Student: The target is a bacterial peroxiredoxin: MANKLFMMLQNTTPSNPHALGAPFFQAAAAATMDYEVEVVLTADAGLLMKKGVAENLRVKEGSPKSVYDFIKDAYDAGVVFKVCTPALELNNFTKDDLIEECSGVVGGAYVVEMVMDDDVKTLSY

The starting nanobody is: EVQLVESGGGLVQPGGSLRLSCTASGMISKNYRMGWYRQAPGNQRELAATITRRGRTNYADSVKGRFTISRDKNTVYLQMNSLKPEDTAVYYCHLFEILRSESMDAYWGQGTQVTVSS

Computed backbone of the complex, before any changes:
Amino acid sequence: MANKLFMMLQNTTPSNPHALGAPFFQAAAAATMDYEVEVVLTADAGLLMKKGVAENLRVKEGSPKSVYDFIKDAYDAGVVFKVCTPALELNNFTKDDLIEECSGVVGGAYVVEMVMDDDVKTLSY
Amino acid sequence: EVQLVESGGGLVQPGGSLRLSCTASGMISKNYRMGWYRQAPGNQRELAATITRRGRTNYADSVKGRFTISRDKNTVYLQMNSLKPEDTAVYYCHLFEILRSESMDAYWGQGTQVTVSS
Repeated sequence: MANKLFMMLQNTTPSNPHALGAPFFQAAAAATMDYEVEVVLTADAGLLMKKGVAENLRVKEGSPKSVYDFIKDAYDAGVVFKVCTPALELNNFTKDDLIEECSGVVGGAYVVEMVMDDDVKTLSY
Repeated sequence: EVQLVESGGGLVQPGGSLRLSCTASGMISKNYRMGWYRQAPGNQRELAATITRRGRTNYADSVKGRFTISRDKNTVYLQMNSLKPEDTAVYYCHLFEILRSESMDAYWGQGTQVTVSS
């Protein structure tokens, strides 16, 4: 039985705020349900792991919680966050610009290894 | 409404041990985790440890190997060994639940002081 959820976020970007809730809610929920959960952010979704970005985003204007609050809830539940190298390169930021909740940078080969692992379920946004 | 009742804090010498407990009562959904956050003076509240209903644990790096979280029904325990002065903080019991409506609720205890000093 699969015990790990791997989520790849590519289209979950600051330019579409309404899309920023469900992936983080589902990651947190899966971790709370006893699954290992890892989220990899690539392309413009990687901006959500850059300092100063998610804390200034809300899914809906006027909401009491920021997107960063959703990220932190998931992180506190045990969700692991990583970014792909292209996210840094395309968006001109570095590892030093990453929020504390992001544990590192991975390449495309890592993503393929996770997707091809029979013990891992995958979900992409 | 969920209520959290904490106990077990106190003063201890470096290298000593304490055990915190927290009992949850009220209506709790099937999908929840409980745990302990701590806040030292001048610092933000930070995660120490969590445990899910089925027993999966998560620890802050600063306490791994020294703290152990466990549960028995609706009561969670934090066994704190090899205590250091930097573990001095108010420790808050925390319950986080996932509701069917895709909302998440957090509940906090009143906090219990842990002081580690010579």

All structures and shifts in binding here are computed predictions, with no measurement to confirm them.

What happens with T52N and E102W in the binder?

Tutor: T52, in CDR2, rests against target T32 and D34 and hydrogen-bonds to D34, while E102, in CDR3, grazes target F25. In silico, this mutant underperforms the reference, meaning the best design so far, here the starting one. It has no reliable pose, and neither change can be singled out.

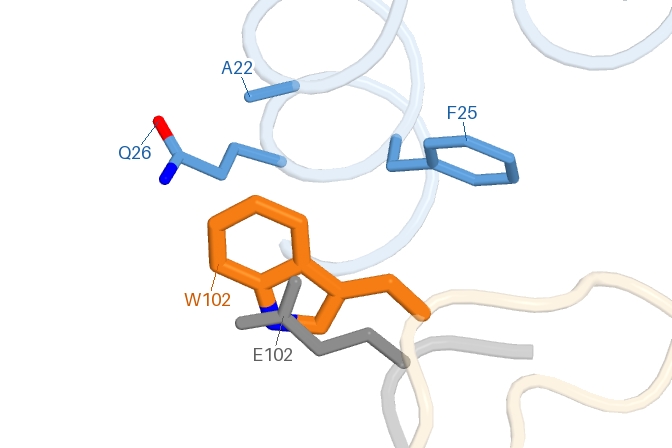
Binder E102W beside target A22, F25 and Q26, with the old side chain gray, the new one orange and target residues blue. In every panel, a dashed line is a polar contact in that particular model; the description keeps to bonds found in a majority of the models.

Student: What about R54F?

Tutor: R54, in CDR2, lies against target D34. The mutant underperforms, with no dependable pose. Probably an acidic loop residue prefers a positive neighbour to an aromatic ring.

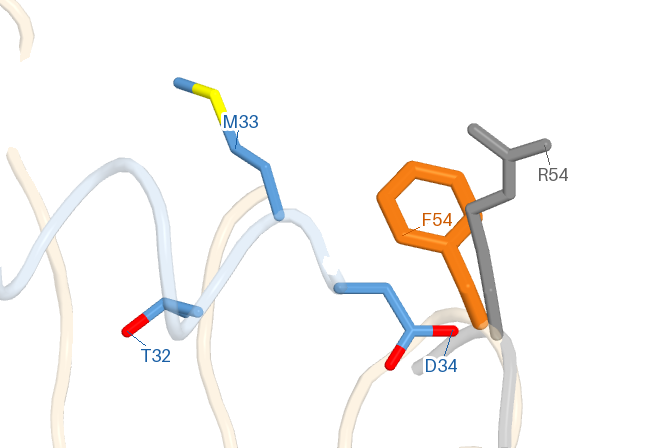
Binder R54F with target T32, M33 and D34.

Student: And F96D?

Tutor: F96, in CDR3, only brushes target T32 and D73. The change underperforms and leaves the pose uncertain. A carboxylate may be costly in a sheltered spot near acidic D73.

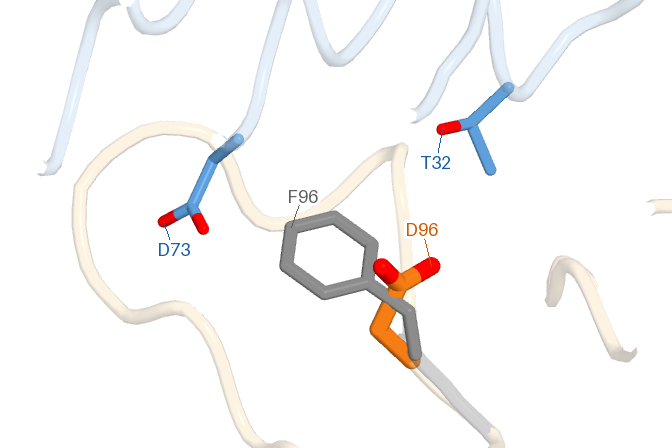
Binder F96D, laid onto the reference pose, with target T32 and D73.

Student: How do R33I and S103L fare together?

Tutor: R33, in CDR1, hydrogen-bonds to target T32 and meets A77; S103, in CDR3, skims target F25. The mutant roughly matches the reference, which stays. I33 touches both of the arginine's partners without the hydrogen bond, and L103 remains marginal. Nonpolar packing may offset the lost bond.

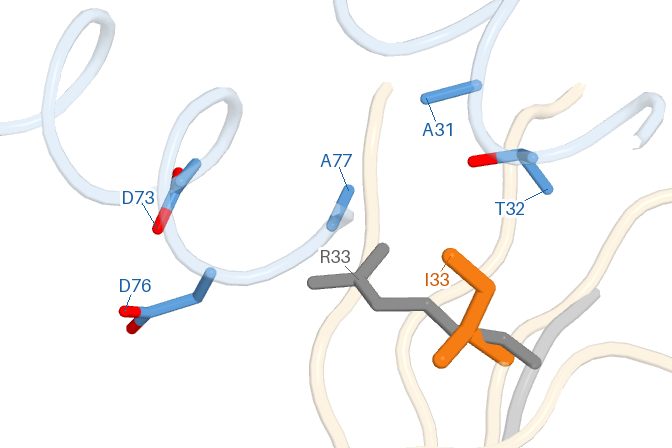
Binder R33I with target A31, T32, D73, D76 and A77.

Student: What does T52Q do?

Tutor: It replaces the threonine that touches target T32 and bonds to D34, and it underperforms. No trustworthy pose emerges, but glutamine may be too long for a site that suits a compact hydroxyl.

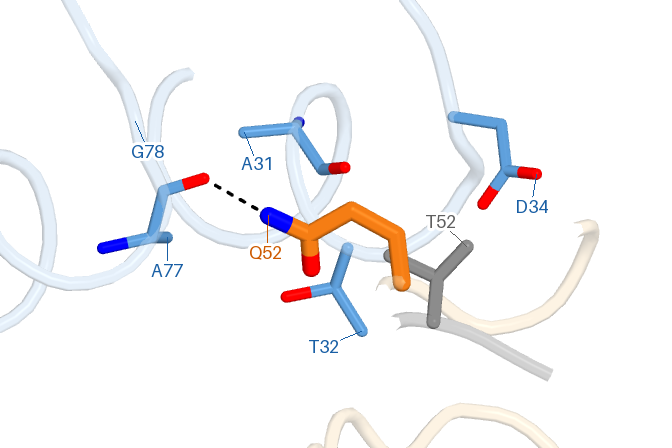
Binder T52Q with target A31, T32, D34, A77 and G78.

Student: And N58R?

Tutor: N58, in CDR2, lightly touches target Y75 through G78. The result is about even, so the change is set aside. R58 hydrogen-bonds to the backbone and side chain of target Y75 and lies against Y75, D76 and G78, while binder R56 gains a salt bridge to target D34. The cost of stripping water from these groups may cancel the gain.

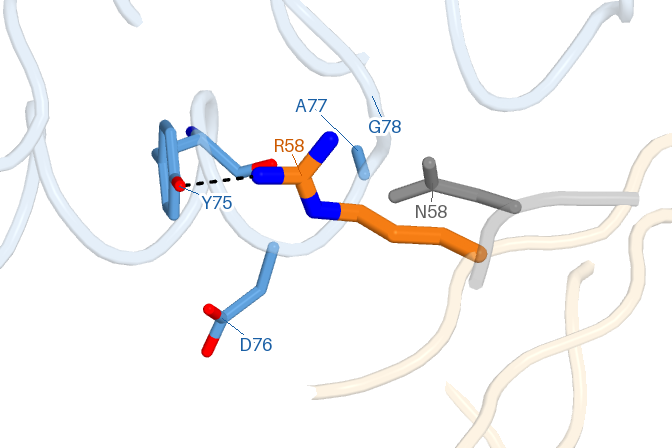
Binder N58R with target Y75, D76, A77 and G78.

Student: What about R56D with F96N?

Tutor: R56, in CDR2, leans on target D34 and bonds to its backbone; F96 grazes target T32 and D73. The pair underperforms, without a reliable pose. Charge repulsion from D34 is plausible, as is a penalty for polarity at binder position 96.

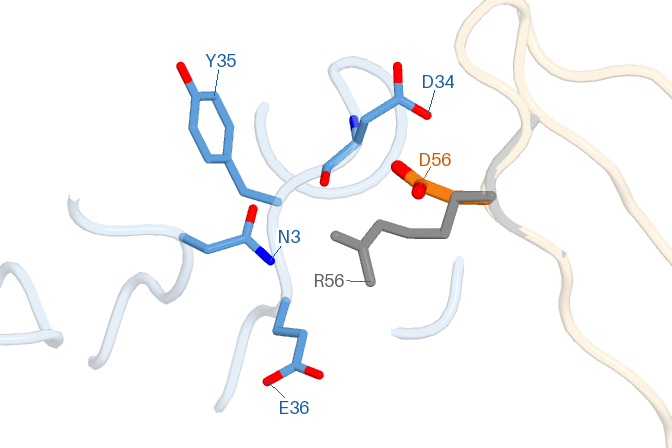
Binder R56D, laid onto the reference pose, with target N3, D34, Y35 and E36.

Student: And G55L?

Tutor: G55, in CDR2, just reaches target D34. This mutant performs on a par with the reference and is not kept. Leucine makes no lasting target contact, so it probably points away.

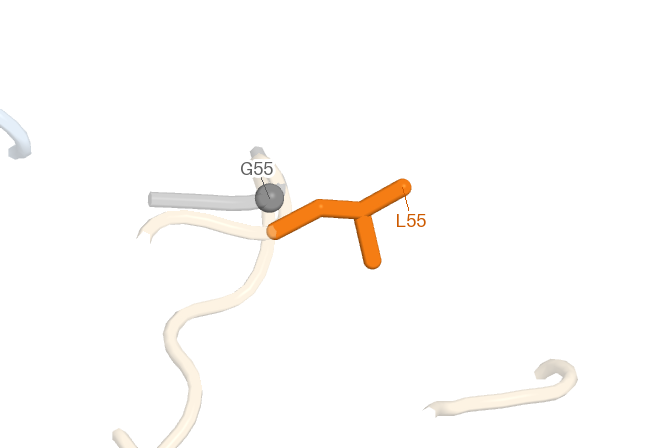
Binder G55L, with no target residue close enough to draw.

Student: Suppose T52N comes with R56N?

Tutor: Both original residues hydrogen-bond to target D34, and T52 also touches target T32. The mutant underperforms, its placement unresolved. The amides may not reproduce that hold on D34, though their effects cannot be separated.

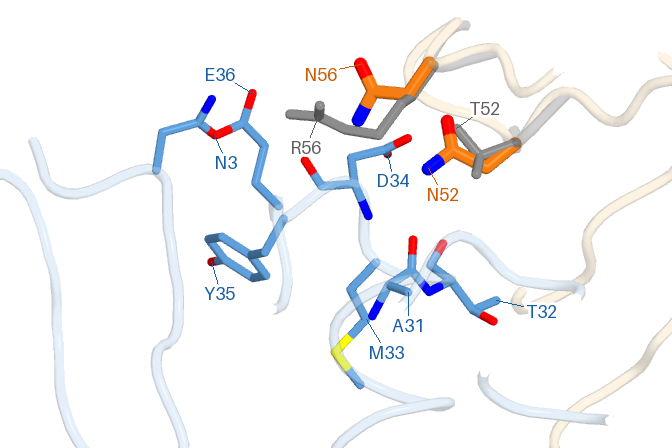
Binder T52N and R56N, laid onto the reference pose, with target N3 and A31 through E36.

Student: And T52D with R56I?

Tutor: The same contacts with target T32 and D34 are at stake. This pair also underperforms and yields no convincing pose. Adding a negative charge while removing a positive one likely suits the acidic loop poorly.

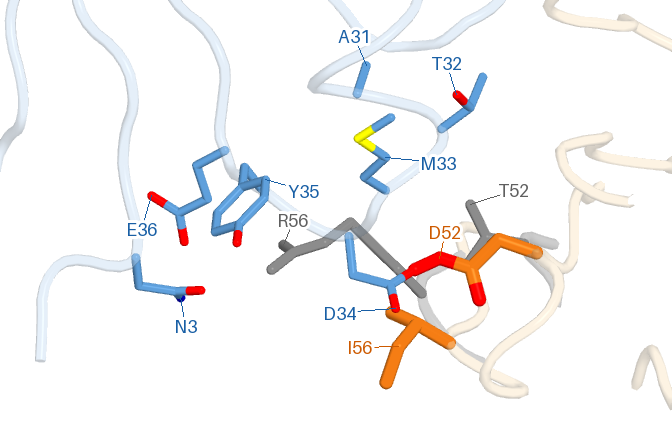
Binder T52D and R56I with target N3 and A31 through E36.

Student: What does Y32P do?

Tutor: Binder Y32, in CDR1, makes only glancing contact with target T32. Proline underperforms, with no settled pose. Its constrained backbone may distort the loop carrying binder R33.

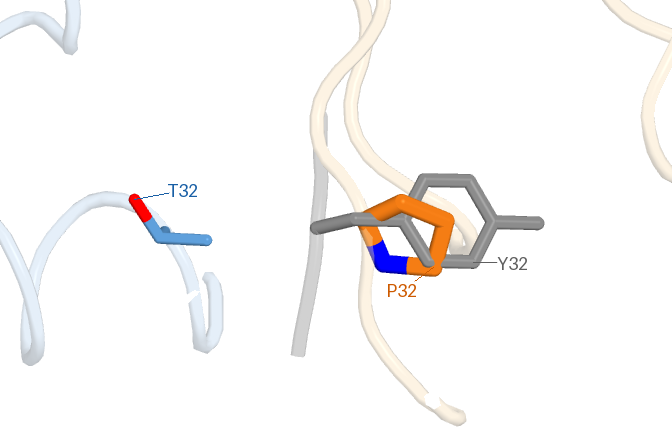
Binder Y32P beside target T32.

Student: And Y32N?

Tutor: It replaces the same tyrosine at the edge of target T32. This mutant outperforms in silico and becomes the reference. N32 touches the target just as faintly, so contacts do not explain the gain. Asparagine may favor a useful loop shape that proline cannot adopt.

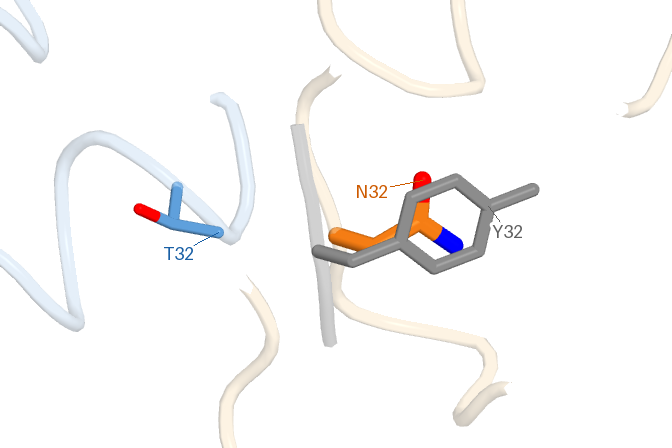
Binder Y32N beside target T32.

Student: What about adding F96V?

Tutor: In this reference, F96 brushes only target T32. Valine outperforms it and is carried forward. V96 still hardly meets the target, but binder R33 now packs against target T32, and binder I98 against target M33. A smaller residue may let its neighbours settle closer, provided it is nonpolar, unlike the earlier aspartate and asparagine.

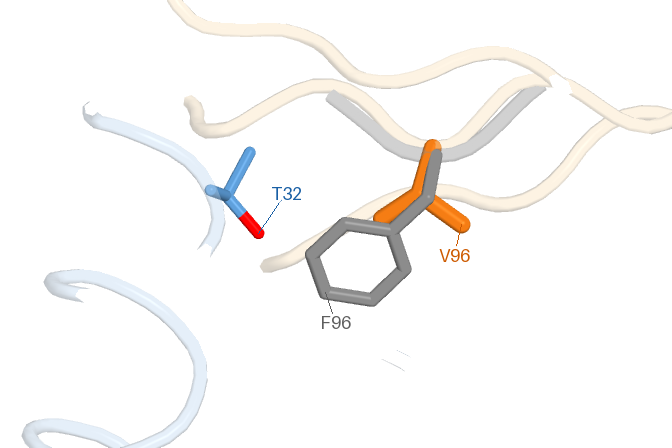
Binder F96V beside target T32.

Student: How about N32D with R33Q?

Tutor: Binder N32 skims target T32, while R33 bonds to that threonine and rests on it and on target A77. The mutant underperforms and is dropped. Yet Q33 keeps those contacts and adds hydrogen bonds to the backbone of target A31 and A77, and binder R56 gains a salt bridge to target D34. The contacts do not account for the loss; a more negative CDR1 may be unwelcome near this acidic surface.

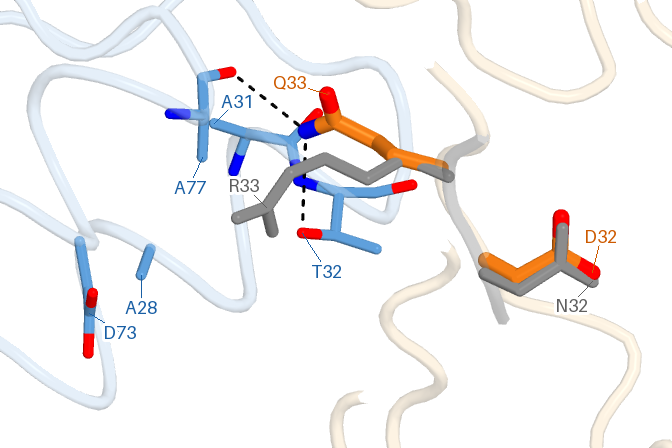
Binder N32D and R33Q with target A28, A31, T32, D73 and A77.

Student: And N58R with E102D?

Tutor: N58 now bonds to the backbone of target D76 and touches G78; E102 grazes target F25. Together the changes outperform the reference, and both are kept. R58 hydrogen-bonds to the backbone of target Y75, G78 and V79 and lies against Y75 and G78, while D102 stays peripheral. Arginine's reach to backbone at a helix end may help, but N58R alone makes little difference in the starting design, so E102D or the intervening changes may matter.

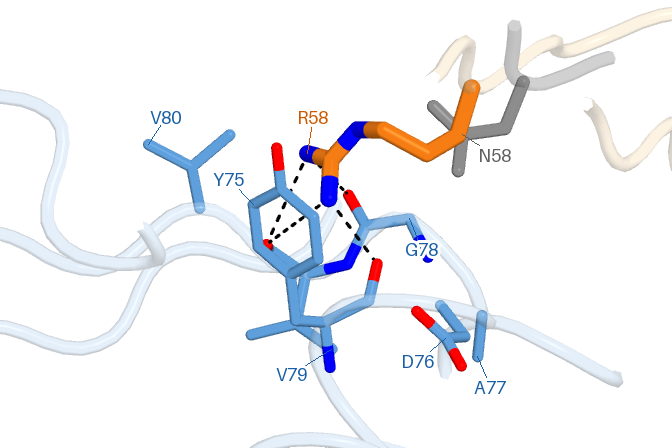
Binder N58R with target Y75 through V80.

Student: What about M104I with D105G?

Tutor: In CDR3, M104 covers target F25, A28 and A29, and D105 has no stable target contact. The mutant underperforms by a wide margin. I104 retains only F25, which binder D102 now also meets. Binder R54 loses its backbone bond to target D34, R56 its contact with target E36, and R58 its bond to target V79. Shorter, branched isoleucine may fit the helix poorly, or glycine may loosen the loop, shifting the whole binder.

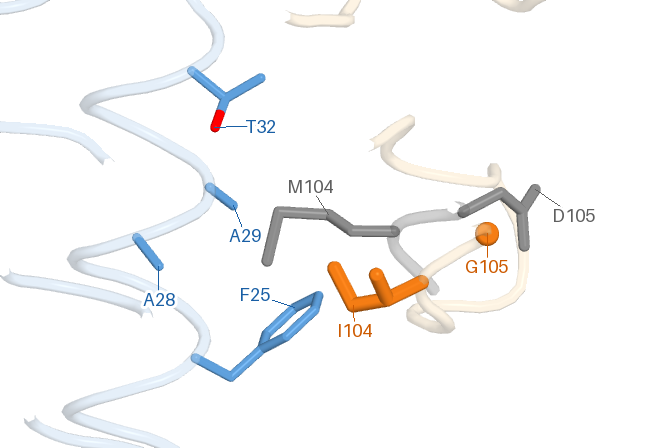
Binder M104I and D105G with target F25, A28, A29 and T32.

Student: Which design is best overall?

Tutor: The one carrying Y32N, N58R, F96V and E102D, which far outperforms the start in silico and has a confidently predicted interface: EVQLVESGGGLVQPGGSLRLSCTASGMISKNNRMGWYRQAPGNQRELAATITRRGRTRYADSVKGRFTISRDKNTVYLQMNSLKPEDTAVYYCHLVEILRSDSMDAYWGQGTQVTVSS

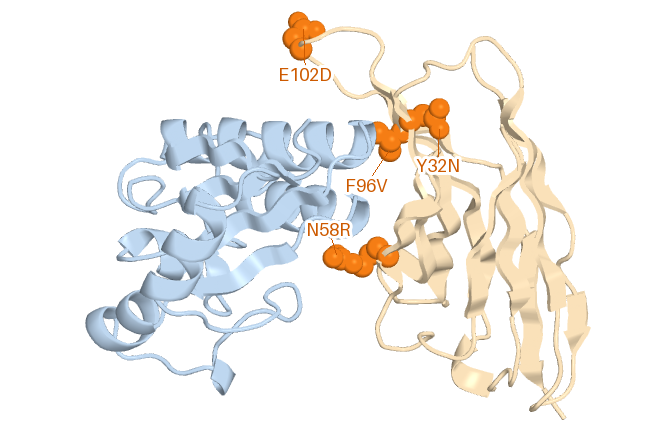
The final complex, with the target pale blue, the binder pale orange and side chains that differ from the start as orange spheres.

Student: So what does this target want from a binder?

Tutor: The predictions favor surrounding target D34 with a compact hydrogen-bonding threonine at binder position 52 and arginines at 54 and 56. On the target helix spanning F25 to M33, they favor nonpolar binder I98 and long, flexible M104, with binder N31 touching target M33 and binder R33 bridging target T32 and A77. Framework Y37, L47 and T50 hold target D76, and binder R58 reaches the nearby backbone.

At the binder's margins, they favor asparagine at 32 and small, nonpolar valine at 96, although neither makes much contact. They disfavor proline at 32, aspartate at 96, replacing T52 or the arginines around target D34, and especially M104I combined with D105G. Extra hydrogen bonds alone do not ensure better predicted binding.